User: How does this antibody Fv sit on its target, the divalent-cation tolerance protein CutA from the TACK group?

Target: MLWVCKVGLKIIYTTIGRDDAREFARKLVDGGLAACVNIVDIHSVYRWEGSIYSEDESLLIIKVSEEVFNKTYKYILENHPYELPELLVISPDKVFEKYEDWVINSCTYE

Starting design: VH: QVQLQQSGPGLVKPSGTLSLTCAVSGASITDEDSLSWVRQSPGRGLEWIGGITLDGTTRYSPSLKSRVTMSVDQPKNQFSLHLTSVTAADTAVYYCARNHKETLYWGQGTLVTVSS VL: DIQLTQSPSSLSVSVGDRVTITCRASQAIDDDLAWYQQKPGKAPKLLLYAVDTLASGVPSRFSGSGSGTDFTLTISSLQPEDFATYYCQHDSYYVFFGGGTKVEIK

Predicted starting complex, target first:
């Protein structure tokens, strides 16, 4: 109700195979589904079905406008190569205003 | 008790600037306030123009953002709207509004007519 | 860009009727949805915010519900003072209003 404090972007964390990371990131940006995707090489350690696994993969840090977020989230769910993908949504408390404007202007909604 | 009193010209020439001021009485403008301008016309209904907070954060409607500025004058306990390059499509009743801790206060409304 | 579509655009009702007004968003939205009542020549008055929270001093015959894209305002038993136009409104980074629903007493 006429509240000006709302932040205009979300951050999505997802992990993906290193061979897939660049193309998946490019599709998000080309499609207007993200303003920017950082790709970080990571080493993951986790327990699965009683065993501990260790593997190399990429972390995608996806910056997307609030207005486009639902479309982006759905796209990732439908197109992610993992059966059970990591998909974490982070709402920032504060964003540098010029960067926020850039993120909003870089995302398209159709 | 808390009142928002609008002032400014009700007639503006095409290509001119619409300028309105909202004076707050009965309370001070604080960091907890969201200060907004909204307009209403028969053709477009209620339309949010933008908002401002005391720290200078501004949000403007995308359709108006190239022509609108807002400001807060804390010493005078006032906030203002400027809309440039007006046309007949900008003819509307203009309201200021103050959101304070989920209590919404409104100005009385100002009919601004854009006419030669 | 989010569009809010209200239906109906107007209705004629009798005192005591149950009134339901709908607001549909062009895409899924969060709980930042408000309802306003406006009488001729007056500023809008906040009725509900956060979908279903009554504003201070608003009678309990007003209620709200919904999620995702579909939201409703209900007046359980219409009173003569409820003749007005009703608007929904969503806050995101920007602010969007519905087109309004005029409620006329028959």
């Amino acid at each position: 109700m006429l509240w000006v404090c709302k932040v205009g972007l979300k951050i999505i964390y997802t992990t993906i195979g290193r061979d897939d990371a660049r193309e998946f990131a490019r599709k998000l940006v080309d499609g207007g589904l993200a303003a920017c995707v950082n790709i970080v090489d990571i080493h993951s350690v986790y327990r699965w079905e009683g065993s501990i696994y260790s593997e190399d993969e990429s972390l995608l840090i996806i910056k997307v406008s609030e207005e486009v977020f639902n479309k982006t989230y759905k796209y990732i769910l439908e197109n992610h190569p993992y059966e059970l993908p990591e998909l974490l949504v982070i709402s920032p408390d504060k964003v540098f205003e010029k960067y926020e404007d850039w993120v909003i202007n870089s995302c398209t909604y159709e | 008790q808390v009142q928002l009193q609008q002032s400014g010209p009700g007639l503006v020439k095409p290509s001119g600037t619409l300028s309105l001021t909202c004076a707050v009485s009965g309370a001070s403008i604080t960091d907890e306030d969201s200060l907004s301008w909204v307009r209403q016309s028969p053709g477009r209904g209620l339309e949010w123009i933008g908002g401002i907070t005391l720290d200078g954060t501004t949000r403007y409607s995308p359709s108006l953002k190239s022509r609108v500025t807002m400001s807060v004058d804390q010493p005078k306990n006032q906030f203002s709207l400027h809309l440039t390059s007006v046309t007949a499509a900008d003819t509307a009743v203009y309201y200021c509004a103050r959101n304070h801790k989920e209590t919404l206060y409104w100005g009385q409304g100002t009919l601004v007519t854009v006419s030669s | 860009d989010i569009q809010l579509t209200q239906s109906p655009s107007s209705l004629s009702v009798s005192v005591g009727d149950r009134v339901t007004i709908t607001c549909r968003a062009s895409q899924a939205i969060d709980d930042d949805l408000a309802w306003y009542q406006q009488k001729p020549g007056k500023a809008p008055k906040l009725l509900l915010y956060a979908v279903d929270t009554l504003a201070s001093g608003v009678p309990s015959r007003f209620s709200g519900s919904g999620s995702g894209t579909d939201f409703t305002l209900t007046i359980s038993s219409l009173q003569p003072e409820d003749f007005a136009t009703y608007y929904c409104q969503h806050d995101s980074y920007y602010v969007f209003f519905g087109g309004g629903t005029k409620v006329e007493i028959k």

Model: All structures and changes in binding here are predictions, not measurements. Numbering runs sequentially along each chain, and residues not marked heavy or light are the target's.

The Fv holds the target's N-terminus between its chains. Met1 lies against light Leu46 and Tyr49, and Leu2 against heavy Leu104 and Trp106, while heavy Asn99 and light Asp91 hydrogen-bond to this stretch of backbone. Light Tyr93 reaches Glu100 and Ile104 on a helix.

User: What does heavy T57F with light A28Y/D30N/S92N do?

Model: Predicted affinity rises, making this the baseline. In CDR-H2, heavy Phe57 meets Val4 and Lys6, where threonine had no lasting contact. In CDR-L1, light Tyr28 reaches Val68, Lys71 and Tyr109, while light Asn30 gives up a Lys6 salt bridge but sheds a like charge near Glu66. Light Asn92 rests against Glu66 and Glu67. The pose also shifts, and no single mutation can take the credit.

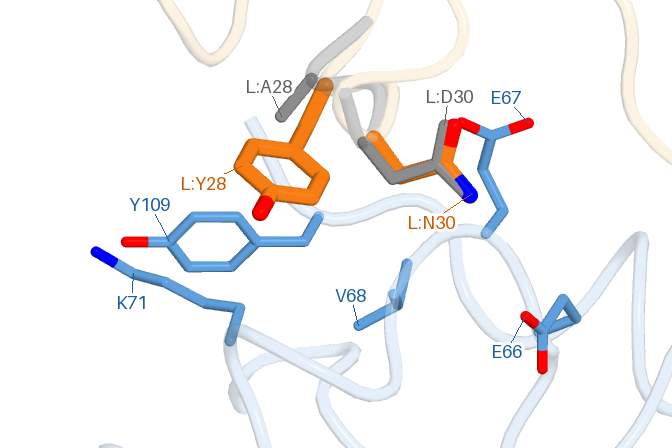
Light A28Y/D30N, with old side chains gray, new ones orange, and target residues including Glu66, Val68 and Tyr109 blue. In every panel, a dashed line is a polar contact in that particular model; only those that persist from model to model count as bonds in the text.

User: And heavy S34N/F57S with light D91N/N92D?

Model: It is a far poorer predicted binder, with no reliable pose. Heavy Ser57 lacks the ring that covered Val4 and Lys6, and light Asp92 may be repelled by Glu66 and Glu67.

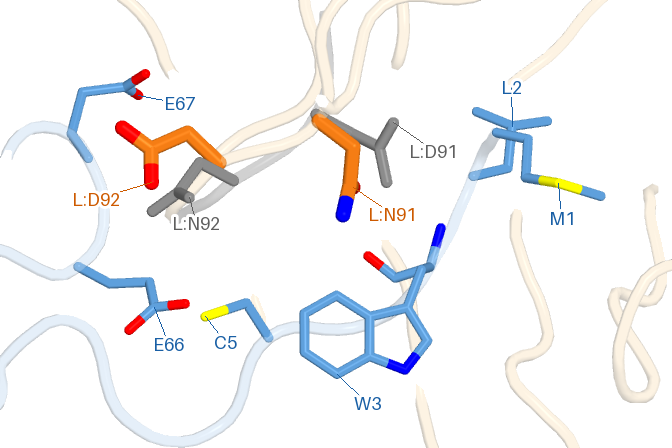
Light D91N/N92D overlaid on the baseline pose near Met1, Glu66 and Glu67.

User: What about heavy T53V with light N30S/Y93D/V95Q?

Model: Predicted affinity falls sharply, and the placement becomes uncertain. One plausible cost is in CDR-L3, where a small acid replaces the light Tyr93 ring that lay against Gly8, Glu100 and Ile104.

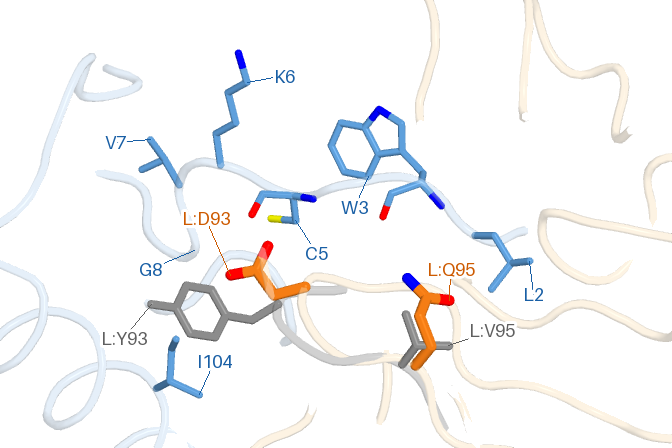
Light Y93D/V95Q overlaid on the baseline pose near Leu2, Gly8 and Ile104.

User: Heavy D55Y/A97V/N99I?

Model: This is computed to be strongly unfavorable. No clear pose emerges, but the new side chains cannot keep heavy Asp55's salt bridge to Lys6 or heavy Asn99's hydrogen bond to the Met1 backbone.

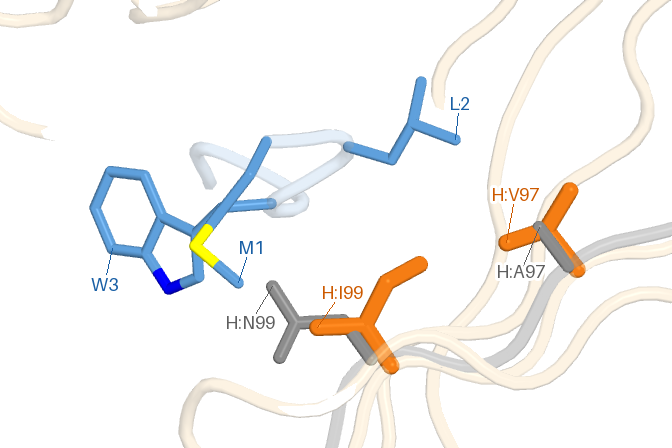
Heavy A97V/N99I overlaid on the baseline pose near Met1, Leu2 and Trp3.

User: How does heavy S36W fare?

Model: It is predicted to bind far more weakly, without a settled pose. This CDR-H1 serine only grazes Leu2, but there is probably too little room for tryptophan.

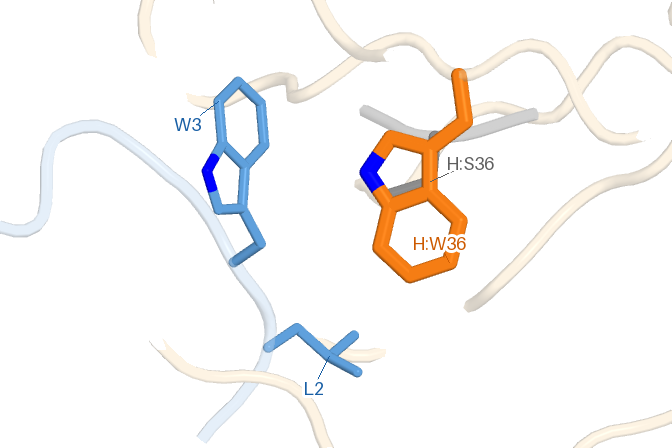
Heavy S36W beside Leu2 and Trp3.

User: And heavy T53Q?

Model: It is predicted to boost binding greatly and joins the baseline. The CDR-H2 threonine rested against Val4 and Lys6, whereas glutamine hydrogen-bonds to Lys6. Its longer reach and polar tip likely suit that partner.

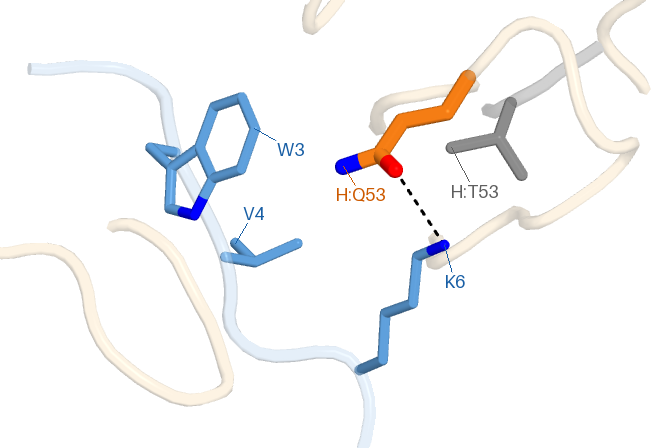
Heavy T53Q beside Trp3, Val4 and Lys6.

User: What of heavy F57L/R59F with light N30R?

Model: Predicted affinity falls steeply, leaving no dependable pose. Heavy Arg59 hydrogen-bonded to the backbone of Cys5 and Lys6, which a phenylalanine side chain cannot do, though the other mutations may also contribute.

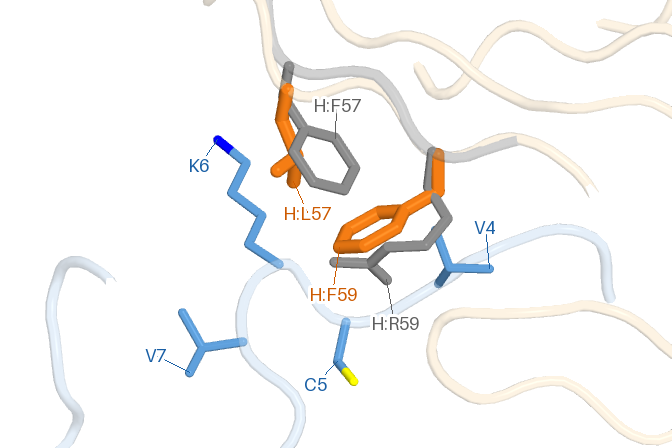
Heavy F57L/R59F overlaid on the baseline pose near Val4, Cys5 and Lys6.

User: Heavy N99Y with light Q89Y/H90K?

Model: This is a much poorer predicted binder, and its position is unresolved. The original CDR3 residues hydrogen-bonded to Met1, Leu2 and Glu67, respectively. Two bulky tyrosines may crowd the target's N-terminus.

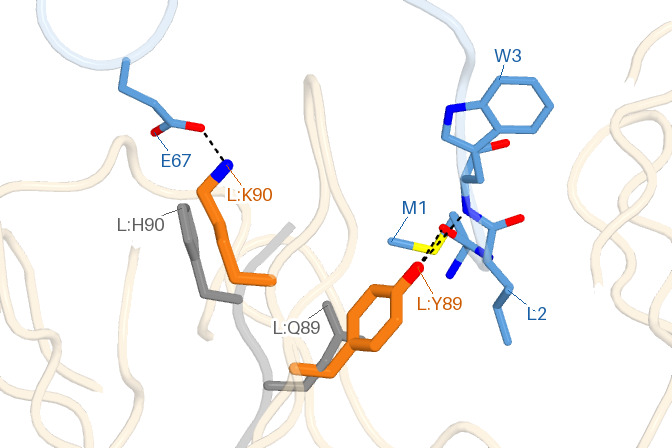
Light Q89Y/H90K beside Met1, Leu2 and Glu67.

User: What does heavy L104V with light D91N/Y93F do?

Model: The variant is predicted to bind more tightly and becomes the baseline. Heavy Val104 in CDR-H3 keeps the Leu2 contact. Light Asn91 bonds to the backbone of both Met1 and Trp3, where aspartate bonded only to Met1. Light Phe93 loses a hydrogen bond to Glu100 but still lies against it, Gly8 and Ile104, suggesting the ring matters more than the hydroxyl. The individual contributions cannot be separated.

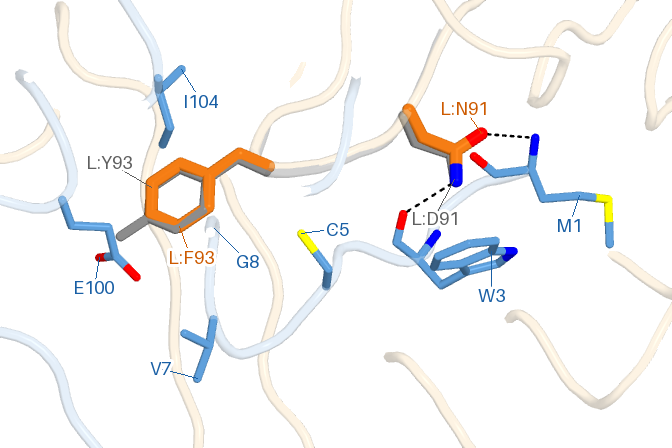
Light D91N/Y93F beside Met1, Trp3, Glu100 and Ile104.

User: And heavy R59K with light I29F/N91Q?

Model: These are predicted to diminish binding greatly, with no trustworthy pose. Heavy Arg59 and light Asn91 both bond to the target's backbone, where even similar replacements may miss the geometry. Light Phe29 also adds bulk where isoleucine touched Glu67.

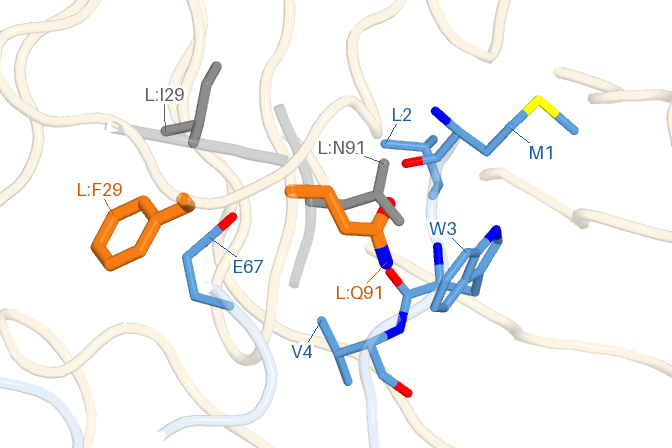
Light I29F/N91Q overlaid on the baseline pose near Met1, Trp3 and Glu67.

User: Light N91E/F93Q/Y94F?

Model: Predicted affinity falls a long way. Light Glu91 bonds to the backbone of Val4 and Cys5 instead of Met1 and Trp3, suggesting the target's tail has slipped. Light Gln93 loses the ring's packing against Gly8 and Ile104, and light Phe94 makes no lasting contact.

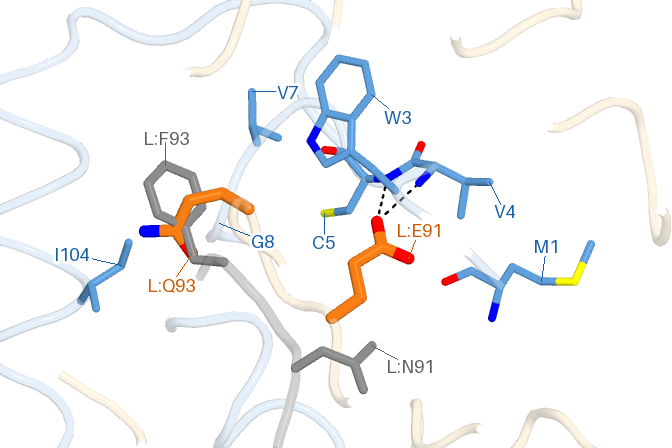
Light N91E/F93Q beside Trp3, Val4, Cys5 and Ile104.

User: How about heavy S34D with light Y28F/N92D/Y94F?

Model: The set is computed to be highly unfavorable and cannot be placed reliably. Light Asn92 sat against Glu66 and Glu67, so repulsion of aspartate is again plausible, though no variant isolates it.

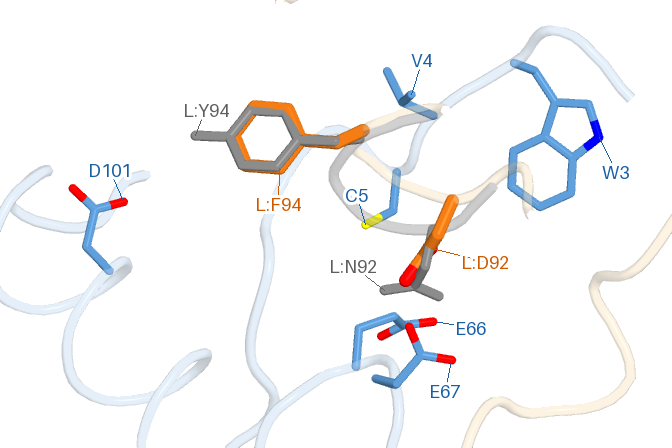
Light N92D/Y94F overlaid on the baseline pose near Val4, Glu66 and Glu67.

User: What does light N30R do alone?

Model: It is predicted to bind much more weakly. Despite the nearby acids, arginine finds no stable partner. Light Asn30's backbone hydrogen bond to Glu67 disappears, and light Asn92 loses its Glu66 contact and its bond to Glu67.

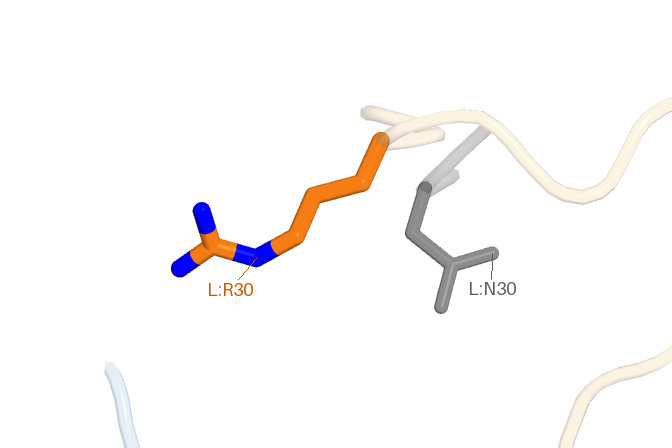
Light N30R, with the baseline overlaid on the new pose.

User: Heavy F57W?

Model: Predicted affinity is essentially unchanged, so the baseline keeps phenylalanine. Tryptophan covers the same Val4 and Lys6, and its larger ring apparently adds little.

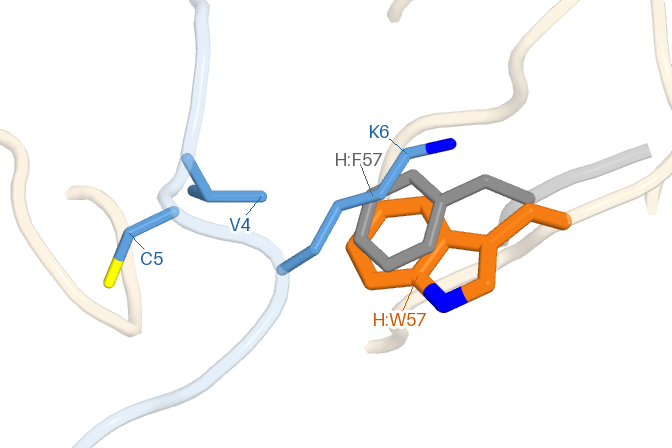
Heavy F57W beside Val4, Cys5 and Lys6.

User: And light Y94F by itself?

Model: It is predicted to diminish binding severely, leaving the pose in doubt. This CDR-L3 tyrosine only brushes Val4, so its contacts do not explain the loss. The mutation may also have hurt both earlier variants that carried it.

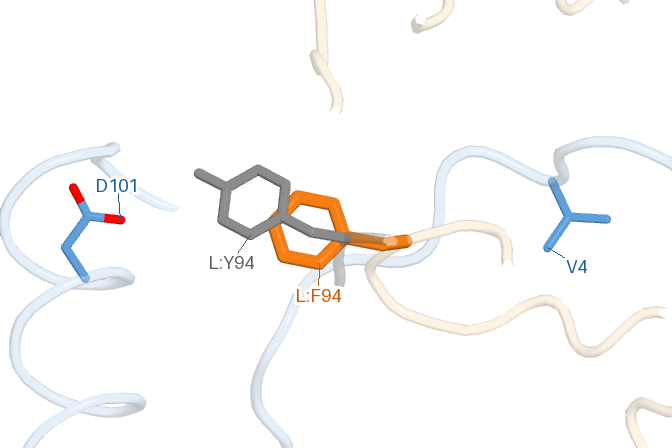
Light Y94F beside Val4 and Asp101.

User: What about heavy V104M with light D32L/Q89L?

Model: It is a far poorer predicted binder. Heavy Met104 touches Met1 as well as Leu2, but light Leu32 loses aspartate's contact with Trp3, and light Leu89 loses glutamine's bond to the Met1 backbone. Added hydrophobicity seemingly cannot replace those interactions.

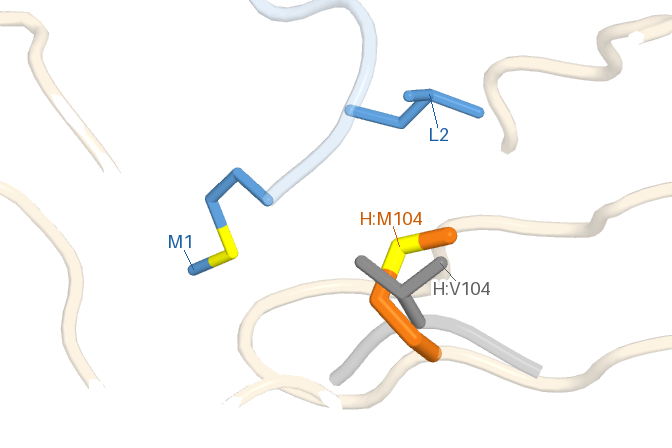
Heavy V104M beside Met1 and Leu2, with the baseline overlaid on the new pose.

User: Which design is best overall?

Model: The one carrying heavy T53Q/T57F/L104V and light A28Y/D30N/D91N/S92N/Y93F, which is predicted to bind far more tightly than the start, with a confidently modelled interface.

Its sequence: VH: QVQLQQSGPGLVKPSGTLSLTCAVSGASITDEDSLSWVRQSPGRGLEWIGGIQLDGFTRYSPSLKSRVTMSVDQPKNQFSLHLTSVTAADTAVYYCARNHKETVYWGQGTLVTVSS VL: DIQLTQSPSSLSVSVGDRVTITCRASQYINDDLAWYQQKPGKAPKLLLYAVDTLASGVPSRFSGSGSGTDFTLTISSLQPEDFATYYCQHNNFYVFFGGGTKVEIK

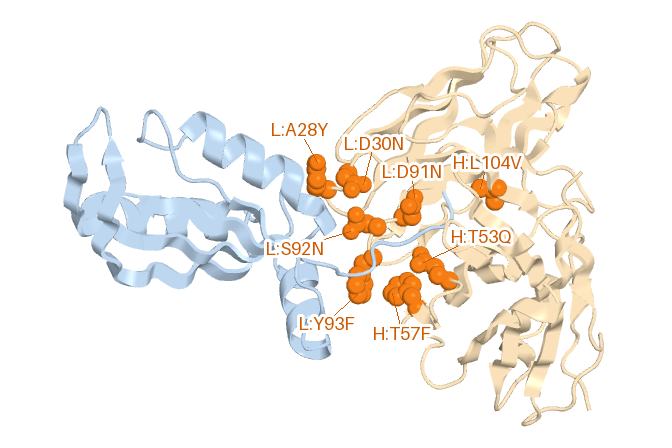
The final complex, with the target pale blue, the binder pale orange and the mutated side chains as orange spheres.

User: What does this target want from a binder?

Model: The predictions favor a close fit around Met1 through Lys6. Amides at heavy 99 and light 89 and 91, a small serine at heavy 36 and arginine at heavy 59 bond to that backbone, while hydrophobic side chains surround Met1 and Leu2. Lys6 is met by aspartate at heavy 55 and glutamine at heavy 53, the clearest single gain. Aromatic rings suit heavy 57 and light 28 and 93, and neutral asparagines suit light 30 and 92 beside Glu67.

They disfavor tryptophan at heavy 36, arginine at light 30 and removing the hydroxyl of light Tyr94. Less certainly, since the evidence comes from combined mutations, they argue against acids at light 92 and 93 and against replacing the side chains that hold the target's backbone.